# A nanobody against a cyanobacterial PIN domain

A phenylalanine at the end of a helix, just ahead of a short loop, is the landmark of this site on the PIN domain-containing protein from Cyanophyceae. The binder was a 112-residue nanobody (VHH). All the complexes discussed here were modelled, and the binding outcomes are predictions drawn from them, with nothing measured.

Target sequence: MITDKVVIDSSVAIKWFIAQDYSLEANKILDAYQSQEITLIAPDLIYAEIGNIVWKIQRFQGLTNQDAEMIIDLFQQIQLKIFPADELLKDAYQFAVNYQRTVYDSLYLALSIRENCKFITADAKLYNAIYPKIQNIQLIKDWI

Starting nanobody: EVQLVESGGGLVQAGGSLRLSCVASGIILADSTNAWYRQPPGNERDWVATILGSYKEYADSVKGRFTVSRDNAKNTLYLQMNSLEPEDTATYYCWDHWYKIWGQGTLVTVSS

The two are predicted to dock like this:
């Protein structure tokens, strides 16, 4: 059986390691992936984004080096299906121009459209800028 | 057997303080991310505070009034709640984020 594909971004993935608002919903998505109910996909950019989030927390908010390394190691063990950014670049650039969003954010949008699946995000500013013009995007708080 | 057991809840007047404790057995809290959640009557569980090593994060509604801490020797998570308001009335739950384990909860009632 082909499982449903879901694009996730770093705003969702960080919640697997640091409890925050909507971490319980983010955990449900991870559980669905681990039970093979869905396939999680993302652009390769997600690794750099997680790294930068963890680095900022370590630098400015008191995360120890040991805990930062543990989060990075655990994220790498979650073997998401990864798509190279260069394969997405032309579509992402056009979305960035059309919707006045960064190319970084637009990589996730481009992937979700290419793969005909939902893009789940915890970034309400991104969601509000795009929905309902692009209906593939969904807020994590609305995941069931 | 793995357990998280909360204690320290009760009835307190607005403006008062309360300290919650969560004692863990079967896991080591220091190896994980720990958090406090609360469930107001008739509502869903809301995130309150997180501790991971020396890193601490708070929901906006409790920032400056609540302090999360951990005593690794006692394998115990704490929540110090100051300047309590009636809106803080809820069942408070201890959560271990890595092992995905809840405690049974402790009720805090703040009277006006």
């Amino acid at each position: 059986m082909i499982t449903d594909k879901v694009v996730i971004d770093s705003s969702v993935a960080i919640k697997w390691f640091i409890a925050q608002d909507y971490s319980l919903e983010a955990n449900k998505i991870l559980d669905a992936y681990q039970s093979q109910e869905i396939t999680l996909i993302a652009p390769d950019l997600i690794y750099a984004e997680i790294g930068n989030i963890v680095w900022k927390i370590q630098r400015f908010q008191g995360l120890t080096n040991q805990d930062a390394e543990m989060i990075i190691d655990l994220f790498q063990q979650i073997q998401l299906k990864i798509f190279p950014a260069d394969e997405l670049l032309k579509d992402a650039y056009q979305f960035a121009v059309n919707y006045q969003r960064t190319v970084y954010d637009s990589l996730y949008l481009a992937l979700s459209i290419r793969e005909n699946c939902k893009f789940i995000t915890a970034d309400a500013k991104l969601y509000n800028a795009i929905y309902p013009k692009i209906q593939n995007i969904q807020l994590i708080k609305d995941w069931i | 057997e793995v357990q998280l057991v909360e204690s320290g809840g009760g009835l307190v007047q607005a403006g008062g303080s309360l300290r919650l404790s969560c004692v863990a057995s079967g896991i080591i809290l220091a190896d994980s991310t720990n958090a406090w959640y609360r469930q107001p009557p008739g509502n869903e569980r809301d995130w309150v505070a997180t501790i991971l090593g020396s890193y601490k994060e708070y929901a906006d509604s409790v920032k400056g009034r609540f302090t999360v801490s951990r005593d690794n020797a006692k394998n115990t998570l704490y929540l110090q709640m100051n300047s309590l308001e009636p809106e803080d009335t809820a069942t408070y739950y201890c959560w271990d984020h890595w092992y995905k384990i809840w405690g049974q909860g402790t009720l805090v009632t703040v009277s006006s």

Numbering runs sequentially along each chain, without an antibody numbering scheme. Each design was built on and compared with the best one so far, which I call the reference. Replacements were always in the binder.

## The CDR2 face

The first design carried p.Gly53Gln, at a CDR2 glycine that only grazed target Asp67. With this replacement the binder was predicted to be impaired in binding relative to the reference. The glutamine did lie against Asp67, but binder Trp95 lost its contact with target Leu24. Glycine allows backbone shapes that other residues find costly, so a side chain here may have strained the loop. The starting sequence remained the reference.

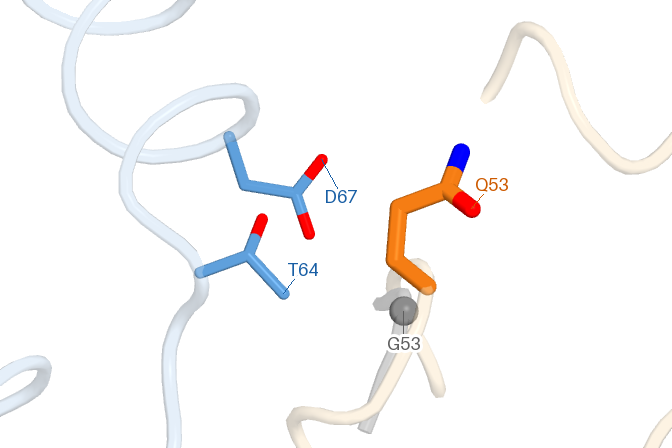
The p.Gly53Gln replacement near target Thr64 and Asp67, with the old residue in gray, the new side chain in orange and target residues in blue. Dashes in these pictures mark polar contacts in a single prediction; the description keeps to bonds found in a majority of the models.

Next came p.Tyr55Thr. The tyrosine had rested on target Ile57, Gln61 and Leu63. The prediction was that this made the nanobody bind far worse, and it was dropped. No reliable pose emerged, so there were no new contacts to read. Threonine is short and branched, and probably could not cover the surface that the aromatic ring had spanned.

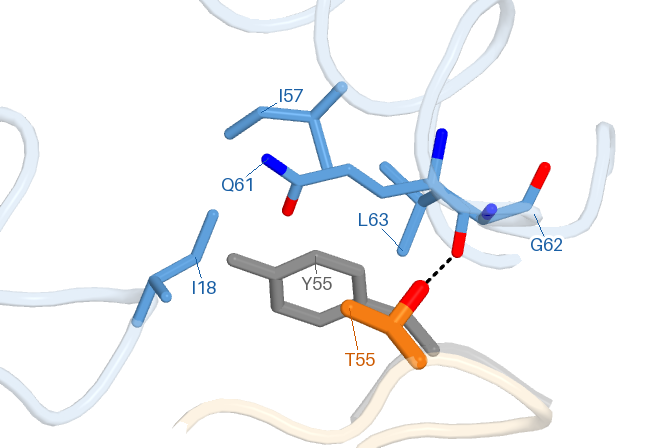
The p.Tyr55Thr replacement, shown with target Ile18, Ile57, Gln61, Gly62 and Leu63.

The replacement p.Glu57Ser shortened a binder side chain that had leaned on target Gln20. With it, the binder was expected to bind less tightly, and the reference stood. The model could not place this variant with confidence. A plausible reading is that serine was too short to reach the glutamine.

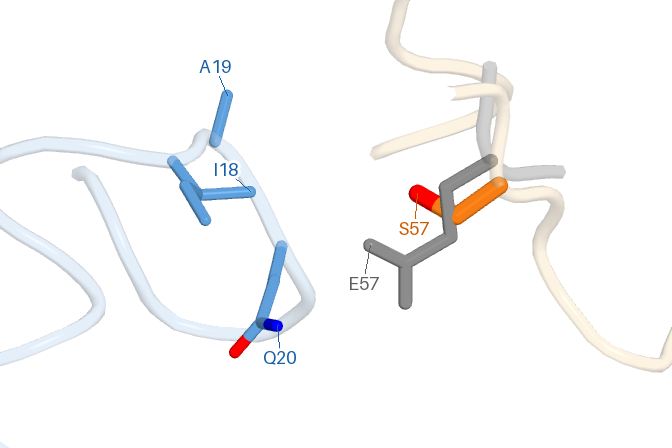
The p.Glu57Ser replacement beside target Ile18, Ala19 and Gln20.

In p.Leu52His, the outgoing leucine had been nestled against target Leu63 and Asp67. It seemed from the modelling that this variant bound far less strongly than the reference, so it was set aside. Its pose was uncertain too. Histidine puts a flat, polar ring where an aliphatic side chain had met a target leucine, and both shape and polarity may have been unsuitable.

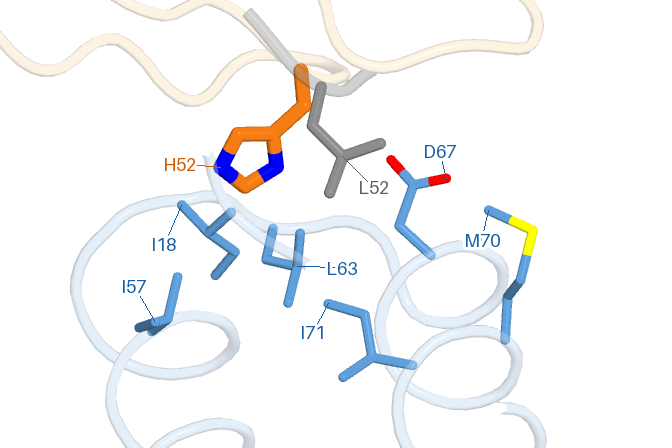
The p.Leu52His replacement among target Ile18, Ile57, Leu63, Asp67, Met70 and Ile71.

The pair p.Gly53His + p.Tyr55Gln changed both the glycine near target Asp67 and the tyrosine on target Ile57, Gln61 and Leu63. Predicted affinity went sharply down, and neither replacement was kept. There was no dependable pose, and the blame could not be divided. The result did agree with the single replacements, since it both filled position 53 and took the ring from position 55.

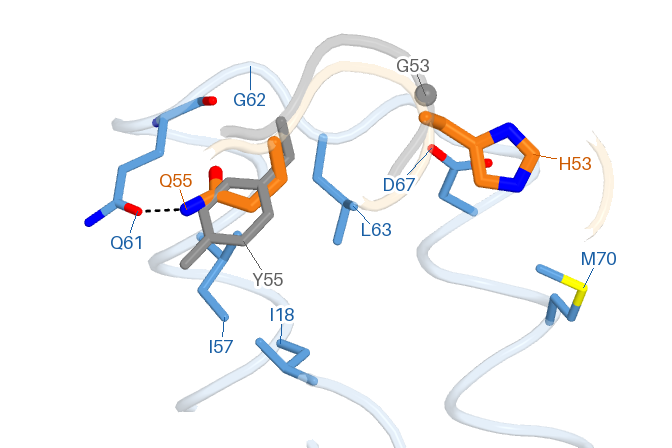
The p.Gly53His + p.Tyr55Gln pair, with target Ile57, Gln61, Leu63 and Asp67 among the residues drawn.

## The target backbone from Lys15 to Ala19

CDR3 was the site of p.His97Phe. The histidine had hydrogen bonded to the backbone of target Lys15 and Trp16 while lying against Phe17, Ile18 and Ala19. Carrying phenylalanine, the binder was predicted to be severely impaired relative to the reference, which stayed as it was. The complex could not be modelled convincingly. Phenylalanine keeps a ring but has no nitrogens for hydrogen bonding, so it would probably have covered backbone polar groups without satisfying them. Its greater size may also have mattered.

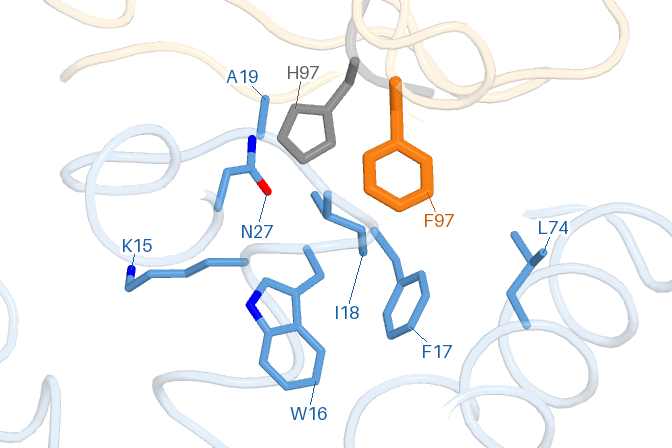
The p.His97Phe replacement by the target segment from Lys15 to Ala19, with Asn27 and Leu74 also drawn.

The next design combined p.Thr50Val + p.Gly53Asn. Binder Thr50 had hydrogen bonded to the backbone of target Ala19, and Gly53 had brushed target Asp67. Together the replacements were computed to make binding much worse, and both were discarded. No trustworthy pose was found. Valine is nearly threonine's shape without the hydroxyl, which made the missing hydrogen bond a suspect, but the accompanying loss of glycine prevented a firm assignment.

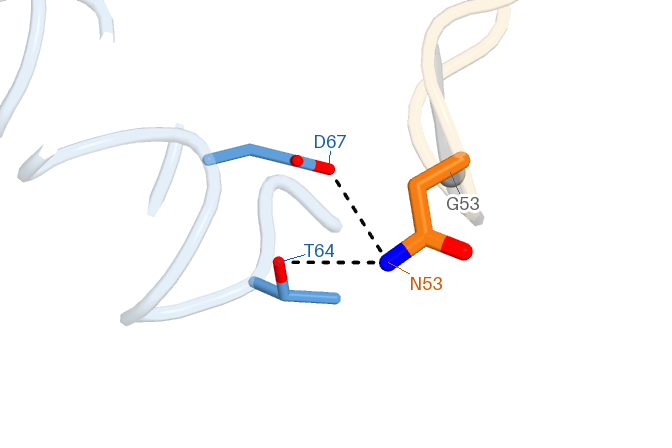
The p.Gly53Asn replacement from this pair, near target Thr64 and Asp67.

## CDR1 and the CDR3 flank

In p.Ala30Ser + p.Lys100Arg, the CDR1 alanine had made no lasting target contact, while the CDR3 lysine had formed a salt bridge with target Asp31. With both replacements, the binder was expected to bind more tightly, and this design became the reference. Arg100 kept the salt bridge and also lay against target Asn27, and binder Trp98 gained a hydrogen bond to the backbone of target Phe17. Ser30 remained out of steady contact. Arginine's broad, charged tip offered the more visible explanation, but neither replacement was tested alone, so the credit belonged to the pair.

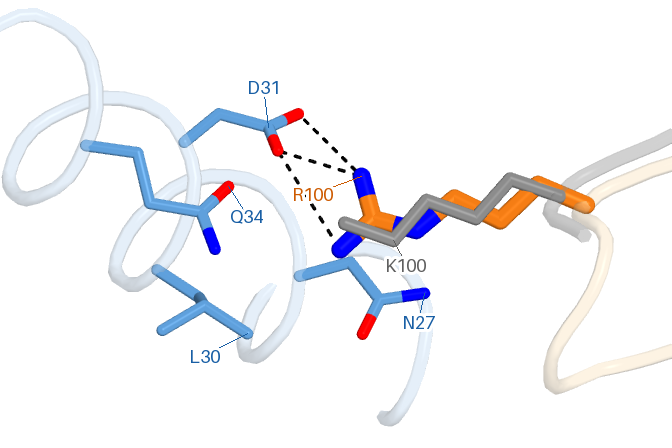
The p.Lys100Arg replacement from this pair, facing target Asn27, Leu30, Asp31 and Gln34.

Then p.Thr33Ser removed a methyl group in CDR1. In the reference, the threonine had hydrogen bonded to the backbone of target Phe17 and pressed against Ile18. The serine variant appeared, in the prediction, to bind more strongly, and it became the new reference. Yet Ser33 made only glancing contact with target Phe17, Ile18 and Ala19, and the hydrogen bond was no longer seen. The contacts did not explain the gain; relief of crowding is only a guess.

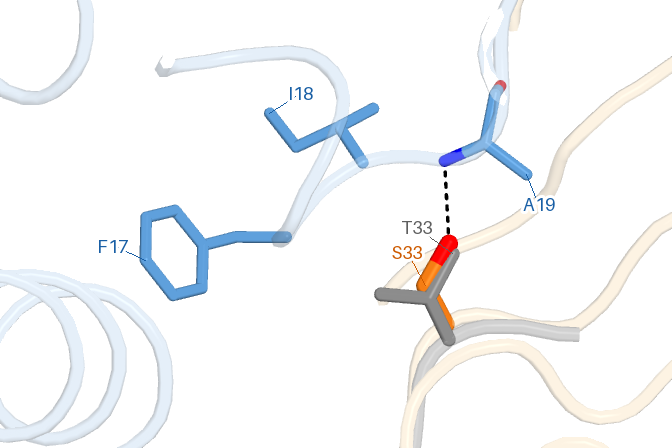
The p.Thr33Ser replacement next to target Phe17, Ile18 and Ala19.

## Around target Gln20, Asp31 and Asp67

The replacement p.Glu57Ser was tried again on this reference, where the binder's glutamate had hydrogen bonded to target Gln20. Predicted affinity went down, and the glutamate stayed. This time there was a pose to inspect: Ser57 had no persistent target contact, although binder Tyr55 picked up target Ile18. Seeing the same outcome in two backgrounds supported the idea that this position needed enough reach to meet Gln20.

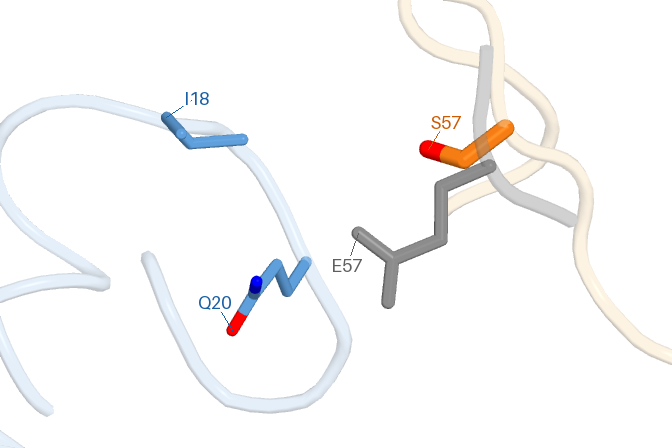
The p.Glu57Ser replacement in the updated binder, with target Ile18 and Gln20.

The design p.Glu57Thr + p.Arg100Gln altered two polar contacts, the hydrogen bond to target Gln20 and the salt bridge to target Asp31, along with the arginine's contact with Asn27. Carrying both, the binder was predicted to be greatly impaired relative to the reference, and the pair was rejected. Thr57 found no steady partner, and Gln100 only skimmed Asn27. Binder Tyr55 again reached target Ile18. Threonine presumably fell short as serine had, and neutral glutamine could not form a salt bridge, though their separate costs remained unknown.

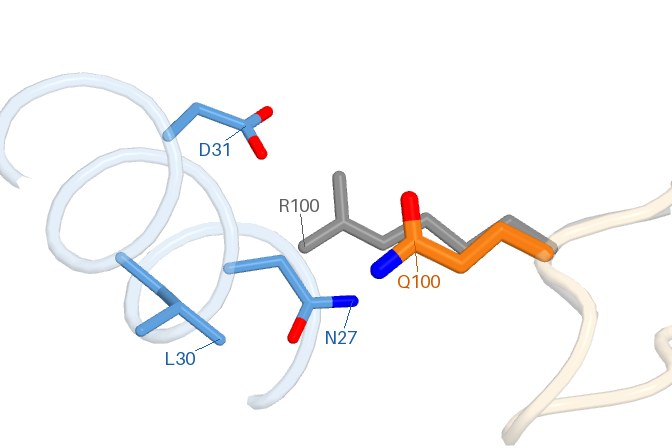
The p.Arg100Gln replacement from this pair, opposite target Asn27, Leu30 and Asp31.

With p.Gly53Tyr, a large ring took the place of the glycine that had just reached target Asp67. The modelling indicated that this made the nanobody bind worse, so glycine was retained. The tyrosine settled against target Thr64 and Asp67, and binder Tyr55 added its contact with target Ile18. As with glutamine here, extra contact brought no predicted benefit, which suggested that the loop's shape mattered more than the surface covered.

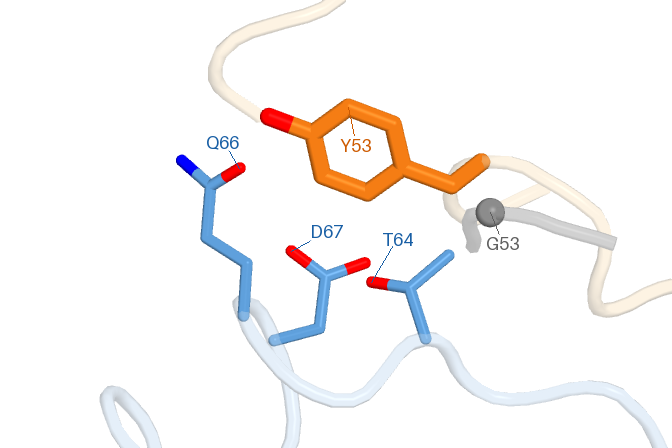
The p.Gly53Tyr replacement alongside target Thr64, Gln66 and Asp67.

Next was p.Leu52Arg + p.Tyr55Asn. The leucine had sat on target Leu63 and Asp67, and the tyrosine on target Ile57 and Gln61. With these replacements, the binder was expected to bind far less tightly, and the reference was unchanged. The model gave no credible pose. An arginine near Asp67 might look attractive on charge alone, but this pair exchanged two largely hydrophobic side chains for polar ones, probably undoing the CDR2 packing. Either could have been responsible.

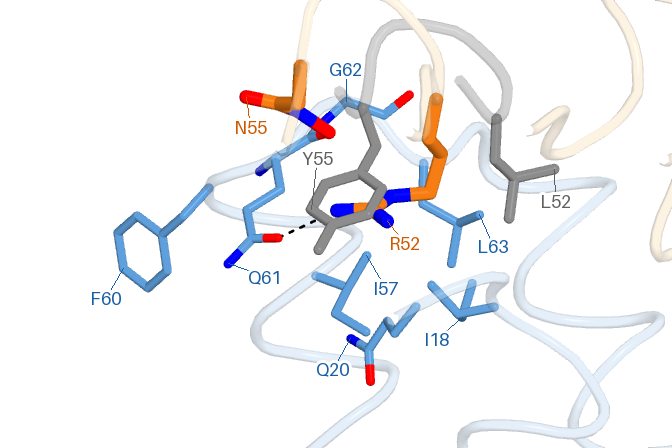
The p.Leu52Arg + p.Tyr55Asn pair, with target Ile57, Phe60, Gln61 and Leu63 among the residues drawn.

The single replacement p.Thr50Ile removed the binder hydroxyl at the position that had hydrogen bonded to the backbone of target Ala19. In the computed comparison, this variant seemed to bind far less strongly than the reference, and it was not kept. Its placement was unresolved. Both valine and isoleucine lack the hydroxyl, so a need for that hydrogen bond fitted both designs, although isoleucine's extra bulk could have contributed.

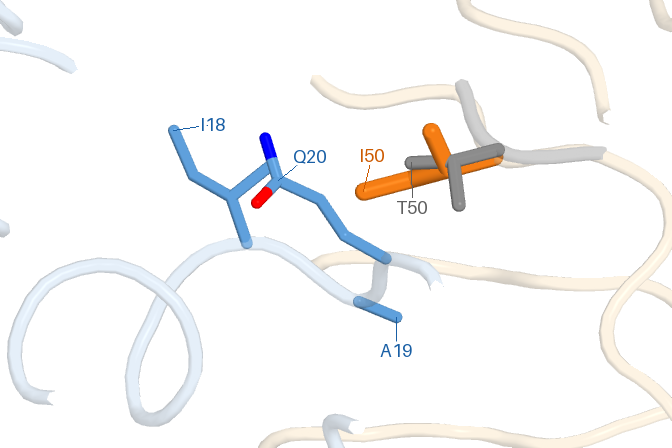
The p.Thr50Ile replacement by target Ile18, Ala19 and Gln20.

In p.Leu52Val, the leucine resting on target Leu63 and Asp67 gave way to a smaller aliphatic residue. Predicted affinity was about flat, and the reference kept its leucine. Valine touched the same two target residues, and binder Ser33 gained a hydrogen bond to the backbone of target Phe17. Taken with the histidine and arginine designs, this suggested that nonpolar character mattered more here than exact length.

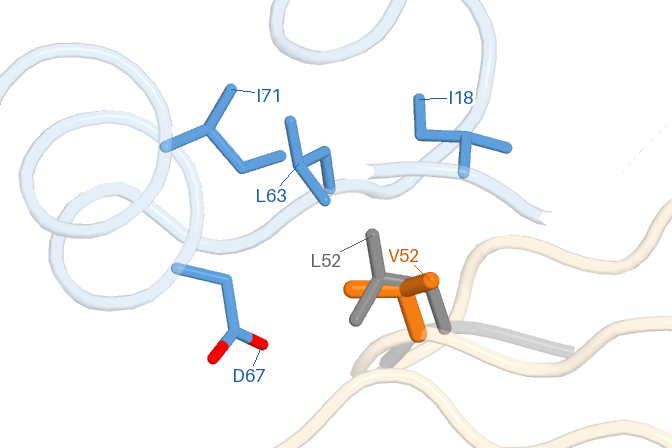
The p.Leu52Val replacement among target Ile18, Leu63, Asp67 and Ile71.

## The CDR3 turn

The replacement p.Tyr99Arg changed a binder residue that had made no consistent contact with the target. Carrying it, the binder was predicted to be improved in binding relative to the reference, and it was adopted. Arg99 made no steady contact either, so direct interactions did not account for the result. An effect on loop shape or longer-range attraction to acidic target residues was possible, but neither was demonstrated.

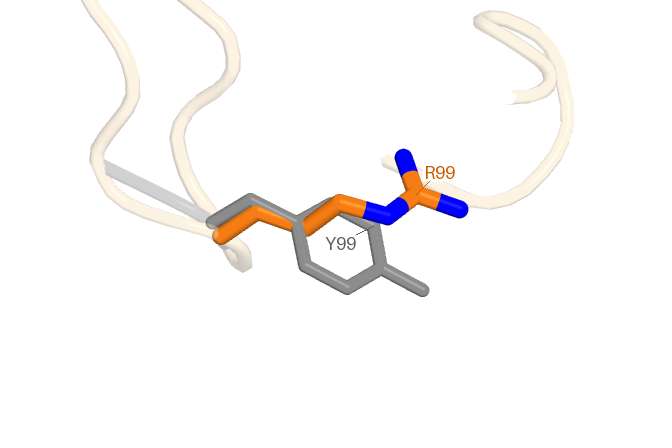
The p.Tyr99Arg replacement, with no target residue close enough to be drawn.

## The whole interface

The best design overall carried p.Ala30Ser + p.Thr33Ser + p.Tyr99Arg + p.Lys100Arg. It was predicted to bind far better than the starting nanobody, and its interface was modelled with confidence.

Final nanobody: EVQLVESGGGLVQAGGSLRLSCVASGIILSDSSNAWYRQPPGNERDWVATILGSYKEYADSVKGRFTVSRDNAKNTLYLQMNSLEPEDTATYYCWDHWRRIWGQGTLVTVSS

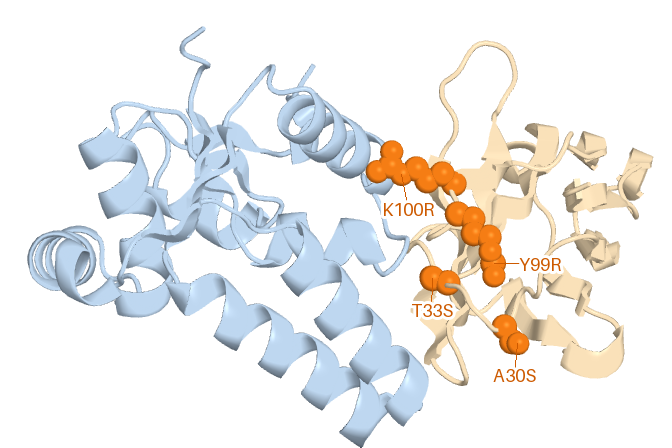
The final complex, with the target in pale blue, the binder in pale orange and the side chains that differ from the start as orange spheres.

The predictions favored a binder that met the target backbone from Lys15 to Ala19 with well-placed polar groups, notably histidine at binder position 97 and threonine at 50. Binder Trp47 and Trp98 also hydrogen bonded to that stretch, with Trp98 covering target Phe17, Met70, Ile71 and Leu74, while binder Tyr37 and Trp102 rested on target Leu24. Those four aromatics were never replaced, so their importance was inferred from contacts alone.

Around that core, the models preferred leucine or valine at binder position 52, glycine at 53, tyrosine at 55, glutamate at 57 to reach target Gln20, and a positive side chain at 100 for target Asp31. Serine at 33 and arginine at 99 were favored for unclear reasons, and serine at 30 only in company with Arg100. The changes to avoid, by these predictions, were nonpolar substitutes at 50 or 97, bulky polar residues at 52, a side chain at 53, loss of the ring at 55, and short residues at 57.